The target was a class I SAM-dependent methyltransferase from Paenibacillus.

Target sequence: MPRSFANQGAFASLVATNWPERLLDCAAFDPTCLTFVSVLGLSYYLPQEAFIRLLRKLANLLPAGSGLAYDYPDELTFTPKAGERARKQVMMAAQAGEPMVSSYSSAELESLLEEAGLLAYEHLTPAVIDARLLAACNASRTGEPLAAFDNVHYCLAVKRS

Starting minibinder sequence: MTREEIREKLEEEADKQGVDIDDIFDEINELLKESELDSDEEEARLYFYMSILVNIFQISNLS

Predicted complex (target, then binder):
């Protein structure tokens, strides 16, 4: 039987702050409800070990059937092969004193989450996002088209029972 | 957030970008049709796609 995802107050707070300690300390989280958790926009600013610990903690807290969305910069992000927008963002973040510090392999993250019972349901690359989520809205826009950020991948994982 | 609350957020962000929300949901619905449906999987994918678009639109507003 399908179950609707319950809104827990923590979800809105998580999106607004993106601070791992606040996520882990949220008293409103009810582990008996199906939950959708999003940690988008966070992985670049954490050391790899800290982000991995966060994902493992979320994986262990989530009830069976709950979803987790995360994004990450791919392994090319800090190399000359990165897209021009990604290279600009890395430079601008460092100049603002908020350096981007981590990149990831999709295989490593998916394997780590699978060990905690979170199975990869979907993985979207920048090209797929442009082609599959932004095409119609860009066709109706005037001006510069919206684009996915270079080298940032988006993943959906779901907790198995 | 409830499904309705994240939809409202997406509508707000789409409006800031001059994007018709109907175009957004036409594309989302095409993606959902391509999957063989488990209702829980369909719901998780709906939340996922809406969250991605909110994130991308917010970044575009900042640049």
């Amino acid at each position: 039987m399908p179950r609707s995802f319950a809104n827990q107050g923590a979800f809105a707070s998580l999106v607004a702050t993106n601070w791992p300690e606040r996520l882990l300390d949220c008293a409103a989280f009810d582990p008996t409800c199906l939950t959708f958790v999003s940690v988008l926009g966070l992985s670049y600013y954490l050391p790899q070990e800290a982000f991995i610990r966060l994902l493992r903690k979320l994986a262990n807290l989530l009830p069976a059937g709950s979803g987790l969305a995360y994004d990450y910069p791919d392994e090319l992000t800090f190399t000359p092969k990165a897209g021009e927008r990604a290279r600009k963002q890395v430079m601008m973040a460092a100049q603002a004193g908020e350096p981007m510090v981590s990149s990831y392999s999709s295989a490593e993250l998916e394997s780590l989450l699978e060990e905690a019972g979170l199975l990869a349901y979907e993985h979207l690359t920048p090209a797929v996002i442009d082609a599959r989520l932004l095409a119609a809205c860009n066709a109706s826009r005037t001006g510069e088209p919206l684009a996915a950020f270079d080298n940032v991948h988006y993943c959906l994982a779901v907790k198995r029972s | 957030m409830t499904r309705e609350e994240i939809r409202e957020k997406l509508e707000e962000e789409a409006d800031k970008q001059g994007v018709d929300i109907d175009d957004i949901f036409d594309e989302i619905n095409e993606l959902l049709k391509e999957s063989e449906l488990d209702s829980d999987e369909e719901e998780a994918r709906l939340y996922f796609y809406m969250s991605i678009l909110v994130n991308i639109f917010q970044i575009s507003n900042l640049s």

The structures and binding effects described here all came from computational prediction, not from measurement.

## Step 1: R7M and N55H

In the starting binder, Arg7 on helix 1 made no steady target contact, while Asn55 on helix 3 lay against target Leu40 and hydrogen-bonded to Tyr154. With R7M and N55H, the design was predicted to bind better and became the incumbent, the base for further mutations. The pose shifted, and His55 kept both interactions while also packing against Tyr154. Met7 found no steady partner, so the histidine ring was the likelier contributor, though neither mutation was tested alone.

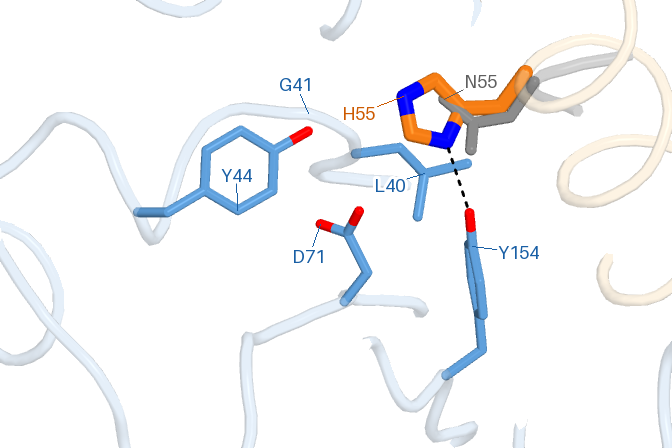
N55H, with the old side chain gray, the new one orange, and target Leu40, Gly41 and Tyr154 among the blue residues. The close-ups each come from a single predicted structure, whose polar contacts are dashed; the text goes by what most predictions agree on, which may be fewer bonds.

## Step 2: E27D, E43L, L53E and I59V

Binder Glu27 rested on target Ala136 and bonded to its backbone, Glu43 had no steady partner, Leu53 grazed target Leu133 and Leu134, and Ile59 met target Phe149. Together the mutations were predicted to weaken binding greatly and were dropped. No reliable pose emerged. Placing a carboxylate beside the leucines may have been costly, but the effects could not be separated.

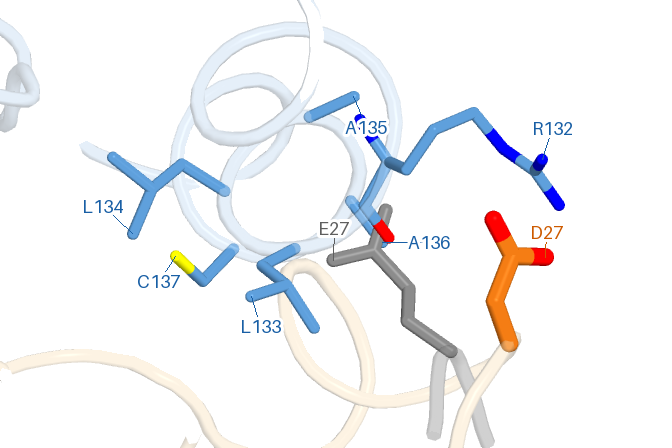
E27D, overlaid on the earlier pose, beside target Arg132 through Cys137.

## Step 3: D40E

Asp40, on binder helix 3, only brushed target Leu34. In the model, D40E appeared detrimental to binding, and the incumbent stood. Glu40 packed against Leu34 and formed a salt bridge with target Arg3, but the pose moved: binder Gln17 lost target Arg141 and Leu146, and binder Val19 lost target Cys137. These losses may have outweighed the gains.

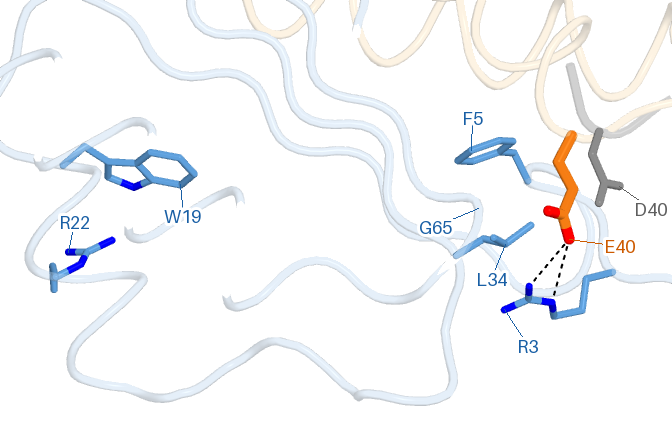
D40E with target Arg3, Phe5 and Leu34.

## Step 4: E27K

Glu27, on binder helix 2, touched target Ala136 and hydrogen-bonded to its backbone. Predicted binding by the E27K variant surpassed that of the incumbent, which it replaced. Lys27 gave up the hydrogen bond and lay against target Arg132 and Ala136. As the pose shifted, binder Gln17 added a hydrogen bond to target Arg141, and binder Ile56 exchanged target Ala148 for Leu134. Since lysine and arginine share a positive charge, packing by the lysine's hydrocarbon stem or the new seating seemed a likelier cause than local attraction.

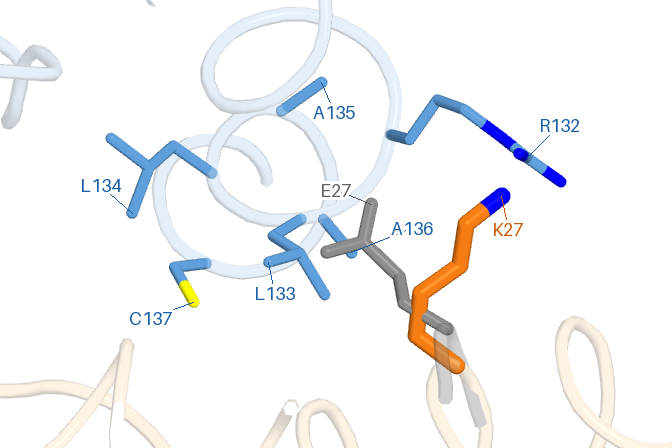
E27K with target Arg132, Leu133 and Ala136.

## Step 5: R3E and F48V

Binder Arg3 had no lasting contact, whereas Phe48 on helix 3 nestled among target strand residues Phe36, Ala69, Glu122, Leu124, Tyr154, Cys155 and Leu156. The computed verdict on R3E with F48V was strongly destabilizing for binding, and neither was kept. Glu3 remained unengaged, and Val48 reached only target Phe36 and Leu156. Valine probably left the hydrophobic site underfilled, although the charge reversal could also have mattered.

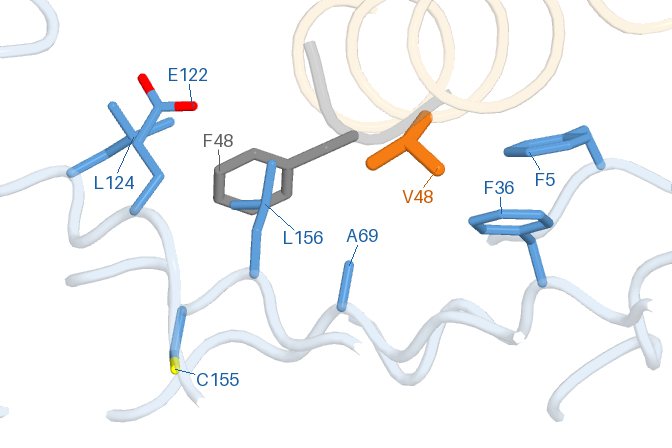
F48V with target Phe36, Ala69, Leu124 and Leu156.

## Step 6: I52E

Ile52, a helical turn beyond binder Phe48, leaned on target Tyr154. The I52E variant was predicted to bind far worse and was discarded. It could not be placed with confidence. The likely cost was stripping water from a carboxylate in a largely nonpolar patch.

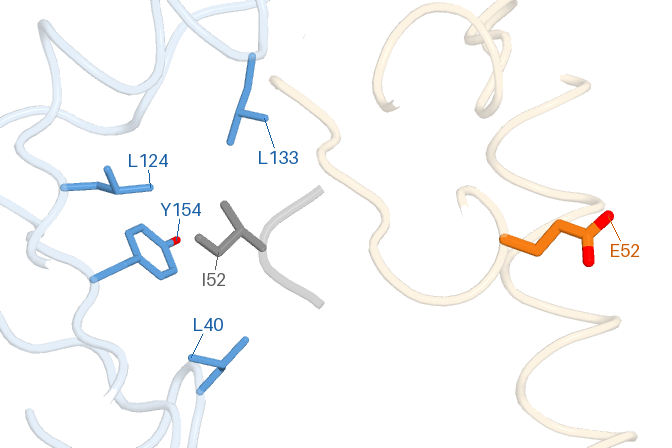
I52E, overlaid on the earlier pose, with target Leu40, Leu124, Leu133 and Tyr154.

## Step 7: Q17N and I52V

Gln17, on binder helix 1, hydrogen-bonded to target Arg141 through backbone and side chain and touched Leu146, while binder Ile52 met target Tyr154. Q17N with I52V was predicted to leave binding about the same, so the incumbent remained. Asn17 lost the side-chain bond but kept the rest, and Val52 still reached Tyr154. Both positions apparently tolerated a shorter residue of similar chemistry.

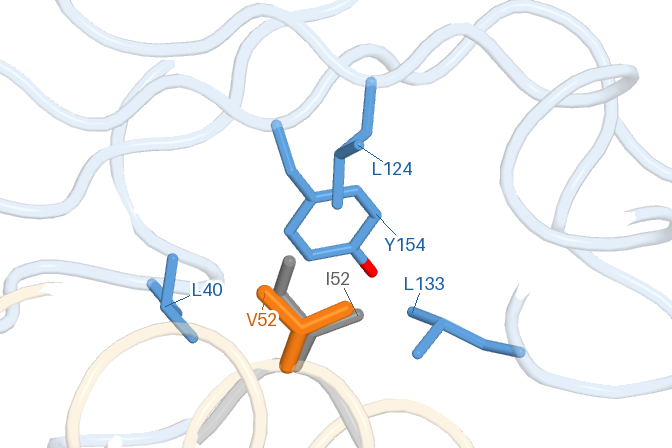
I52V with target Leu124, Leu133 and Tyr154.

## Step 8: R3I, Y47R, S51H and I52V

Binder Arg3 lacked a steady partner, Tyr47 lay on target Phe11 and Phe36, Ser51 skimmed target Phe36, Ser38 and Leu40, and Ile52 touched target Tyr154. The combination appeared beneficial to modelled binding, and all four mutations were carried forward.

In a shifted pose, Ile3 met target Gln8, and Arg47 kept the phenylalanine contacts while bonding to the Phe11 backbone. His51 settled against target Phe36 and Ser38, and Val52 against target Leu124 and Tyr154. Binder Met1 and Glu43 gained hydrogen bonds to target Ser13 and Ala10, respectively. Fuller packing and polar anchoring along this target loop plausibly helped, but no single mutation could be credited.

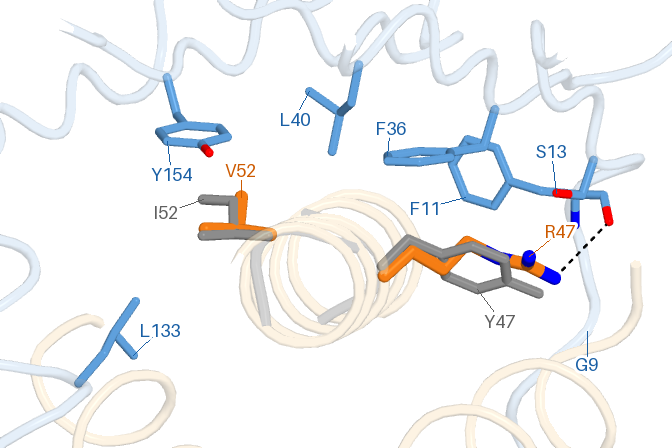
Y47R and I52V with target Phe11, Phe36 and Tyr154.

## Step 9: D23E and N29D

On binder helix 2, Asp23 hydrogen-bonded to target Ser140, and Asn29 had no regular contact. Computed binding with D23E and N29D resembled that of the incumbent, which was retained. Neither new residue engaged the target steadily, suggesting that the Ser140 bond contributed little.

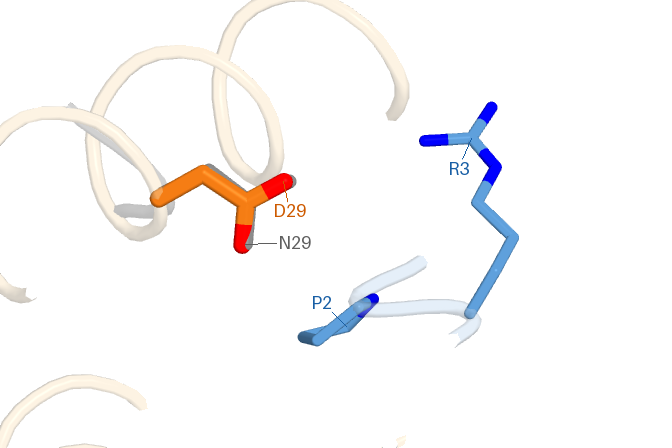
N29D with target Pro2 and Arg3.

## Step 10: I59A

Ile59, late in binder helix 3, rested against target Phe149. The predicted verdict on I59A was neutral for binding, and it was not adopted. Ala59 still touched the ring, so the extra bulk of isoleucine seemed dispensable.

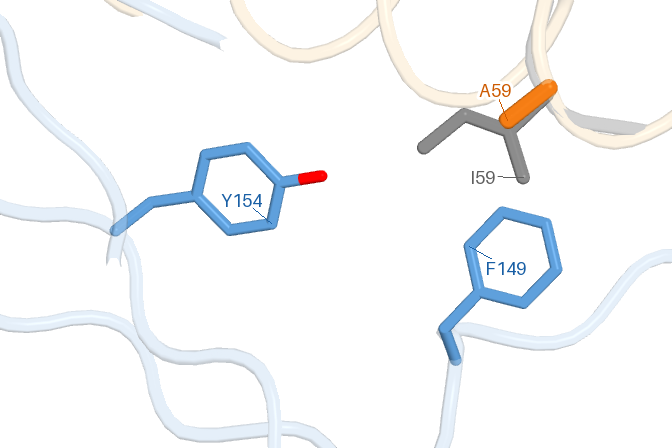
I59A with target Phe149 and Tyr154.

## Step 11: E42K

Glu42, on binder helix 3, made only glancing contact with target Gln8. The E42K variant was expected to bind about as well, and the incumbent stayed. Lys42 had no steady partner, consistent with a peripheral position where either charge was acceptable.

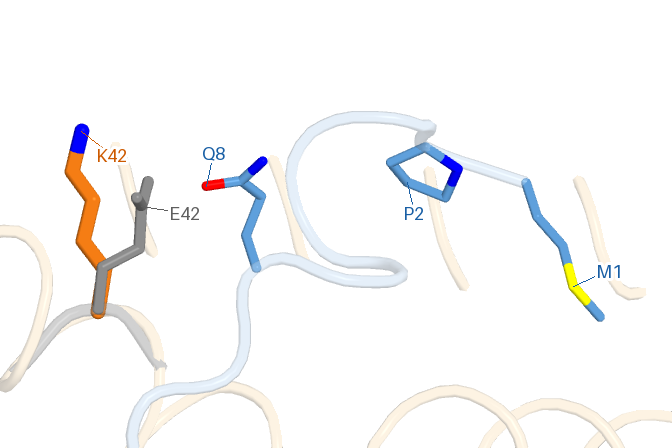
E42K with target Met1, Pro2 and Gln8.

## Step 12: K27I, A44F, R45D and H55I

Binder Lys27 lay against target Arg132 and Ala136, and Ala44 grazed target Phe11, Phe36 and Leu156. Binder Arg45 bonded to the target's Tyr121 backbone and paired with Glu122, while binder His55 engaged target Leu40, Gly41 and Tyr154. The set was predicted to weaken binding severely and was rejected. No dependable pose remained. Repulsion between Asp45 and Glu122, crowding by Phe44 and loss of the histidine's hydrogen bond were all possible causes.

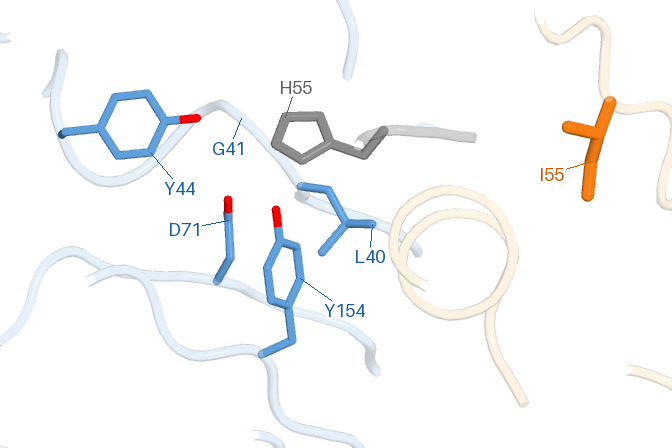
H55I, overlaid on the earlier pose, with target Leu40, Gly41 and Tyr154.

## Step 13: D20S

Asp20, in the loop between binder helices 1 and 2, scarcely reached target Ser140. D20S appeared inconsequential for predicted binding and was left out. Ser20 made no lasting contact, suggesting that this side chain played little part in recognition.

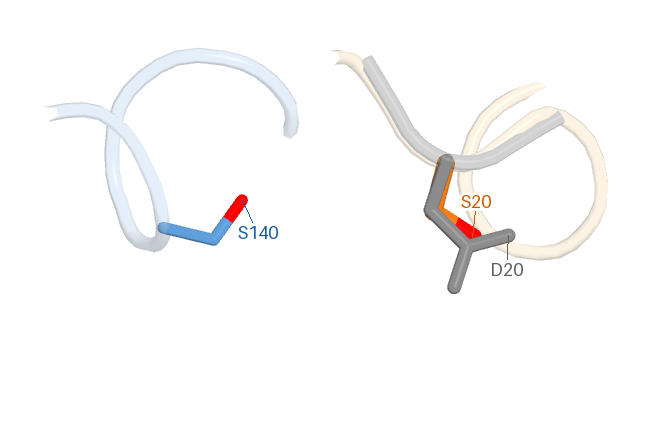
D20S with target Ser140.

## Step 14: Q17F, D40I, E43N and A44Y

Binder Gln17 held target Arg141 and Leu146, and Asp40 touched target Phe11 and Leu34. Binder Glu43 lay along target Gly9 to Phe11, bonding to the backbone, while Ala44 brushed target Phe11, Phe36 and Leu156. Modelled binding by the variant trailed far behind that of the incumbent, which stood.

The pose shifted, Phe17 and Asn43 had no steady contacts, and Ile40 kept only Leu34. Tyr44 spread across target Phe36, Gly65 to Gly67, Leu156 and Val158. Its bulk may have pushed the binder off its polar anchors, although the other mutations could have removed those directly.

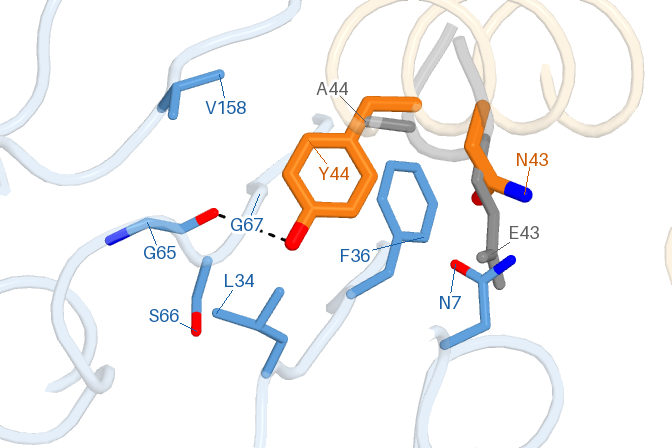
A44Y and E43N with target Leu34, Phe36, Gly65 and Val158.

## Step 15: F48I and I59M

Binder Phe48 still filled its site on the target strands, and Ile59 touched target Phe149. The computed verdict on F48I with I59M was strongly destabilizing for binding, and both were dropped. Met59 kept its contact. In an altered pose, Ile48 gained target Phe11 but lost Glu122, Leu124, Tyr154 and Cys155. Because position 59 had tolerated alanine, the missing aromatic ring was the likelier cause.

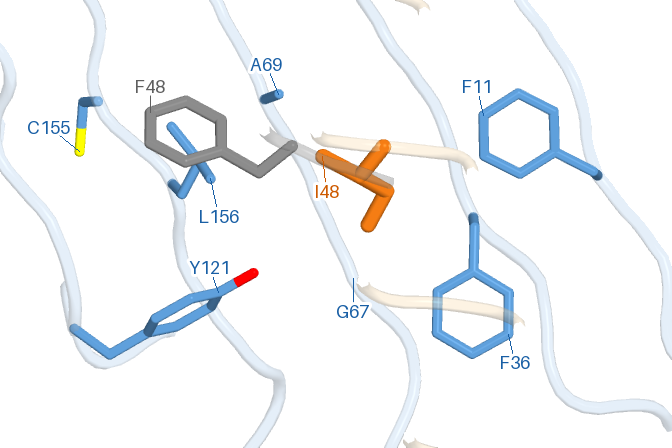
F48I with target Phe11, Phe36, Ala69 and Leu156.

## Step 16: R45I and R47P

Binder Arg45 held target Tyr121 and Glu122, while Arg47 bonded to the target's Phe11 backbone and lay against Phe11 and Phe36. With R45I and R47P, the design was predicted to bind far worse and was set aside. Its placement was uncertain. Neither replacement could supply arginine's polar interactions, and proline probably also distorted helix 3.

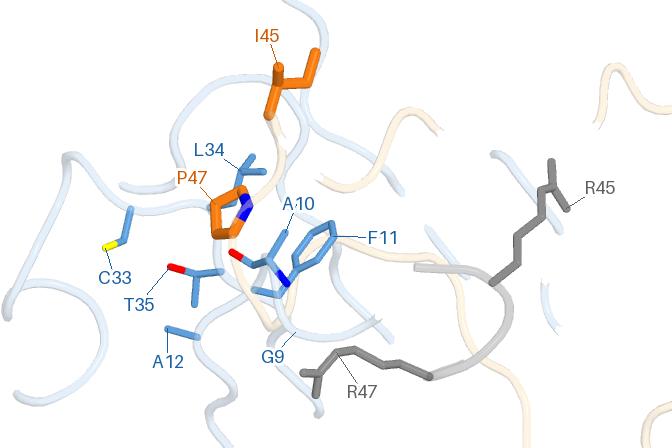
R45I and R47P, overlaid on the earlier pose, with target Ala10, Phe11 and Leu34.

## Step 17: V19I

Val19, in the binder loop after helix 1, sat against target Cys137 and Arg141. V19I was predicted to leave binding essentially unchanged and was not retained. Ile19 kept the same partners, so its added carbon apparently found little more to cover.

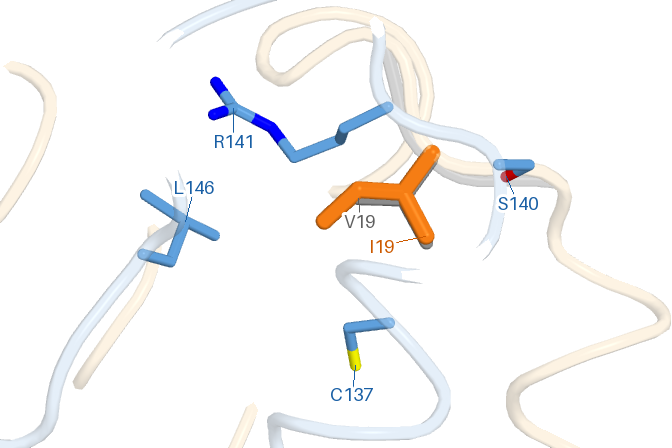
V19I with target Cys137, Ser140, Arg141 and Leu146.

## Step 18: I3E and E42N

Binder Ile3 rested on target Gln8, which binder Glu42 only grazed. I3E with E42N appeared detrimental to computed binding, and the incumbent remained. Neither new residue made steady contact, binder Met1 lost its hydrogen bonds to target Ser13, and binder Glu43 left target Gly9. Since position 42 had tolerated lysine, loosening of the binder's amino terminus by I3E was the more plausible explanation.

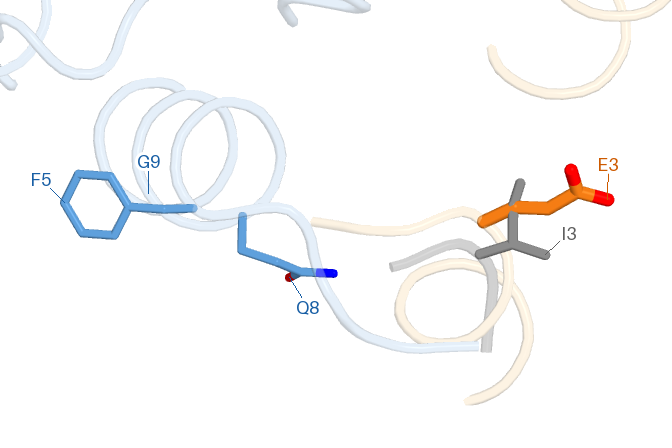
I3E with target Phe5, Gln8 and Gly9.

## The resulting design

The best design was the incumbent from step 8. It carried R3I, R7M, E27K, Y47R, S51H, I52V and N55H, had a confidently modelled interface, and was predicted to bind far better than the start.

Final sequence: MTIEEIMEKLEEEADKQGVDIDDIFDKINELLKESELDSDEEEARLRFYMHVLVHIFQISNLS

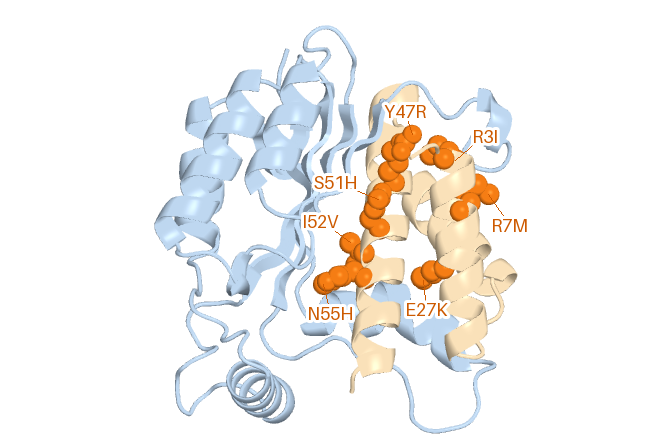
The whole final complex, with the target pale blue, the binder pale orange and side chains differing from the start as orange spheres.

The predictions favored an interface carried by binder helix 3, with an aromatic Phe48 on the target strands, valine or isoleucine at 52, and a ring able to pack and hydrogen-bond at 55 beside target Tyr154. Around this core they favored binder Glu43 and Arg47 bonding to the target backbone at Ala10 and Phe11, His51 against target Phe36 and Ser38, and Arg45 paired with target Glu122. Binder Ile3, Lys27 and the backbone of Gln17 supported the edges, while positions 19, 20, 42 and 59 tolerated the single changes tried.

The predictions disfavored glutamate at binder position 52 and, less sharply, at 40, despite its new salt bridge. On the weaker evidence of combined mutations, they also argued against smaller aliphatic residues at 48, bulky rings at 44, loss of the positive charge at 45 and proline within helix 3.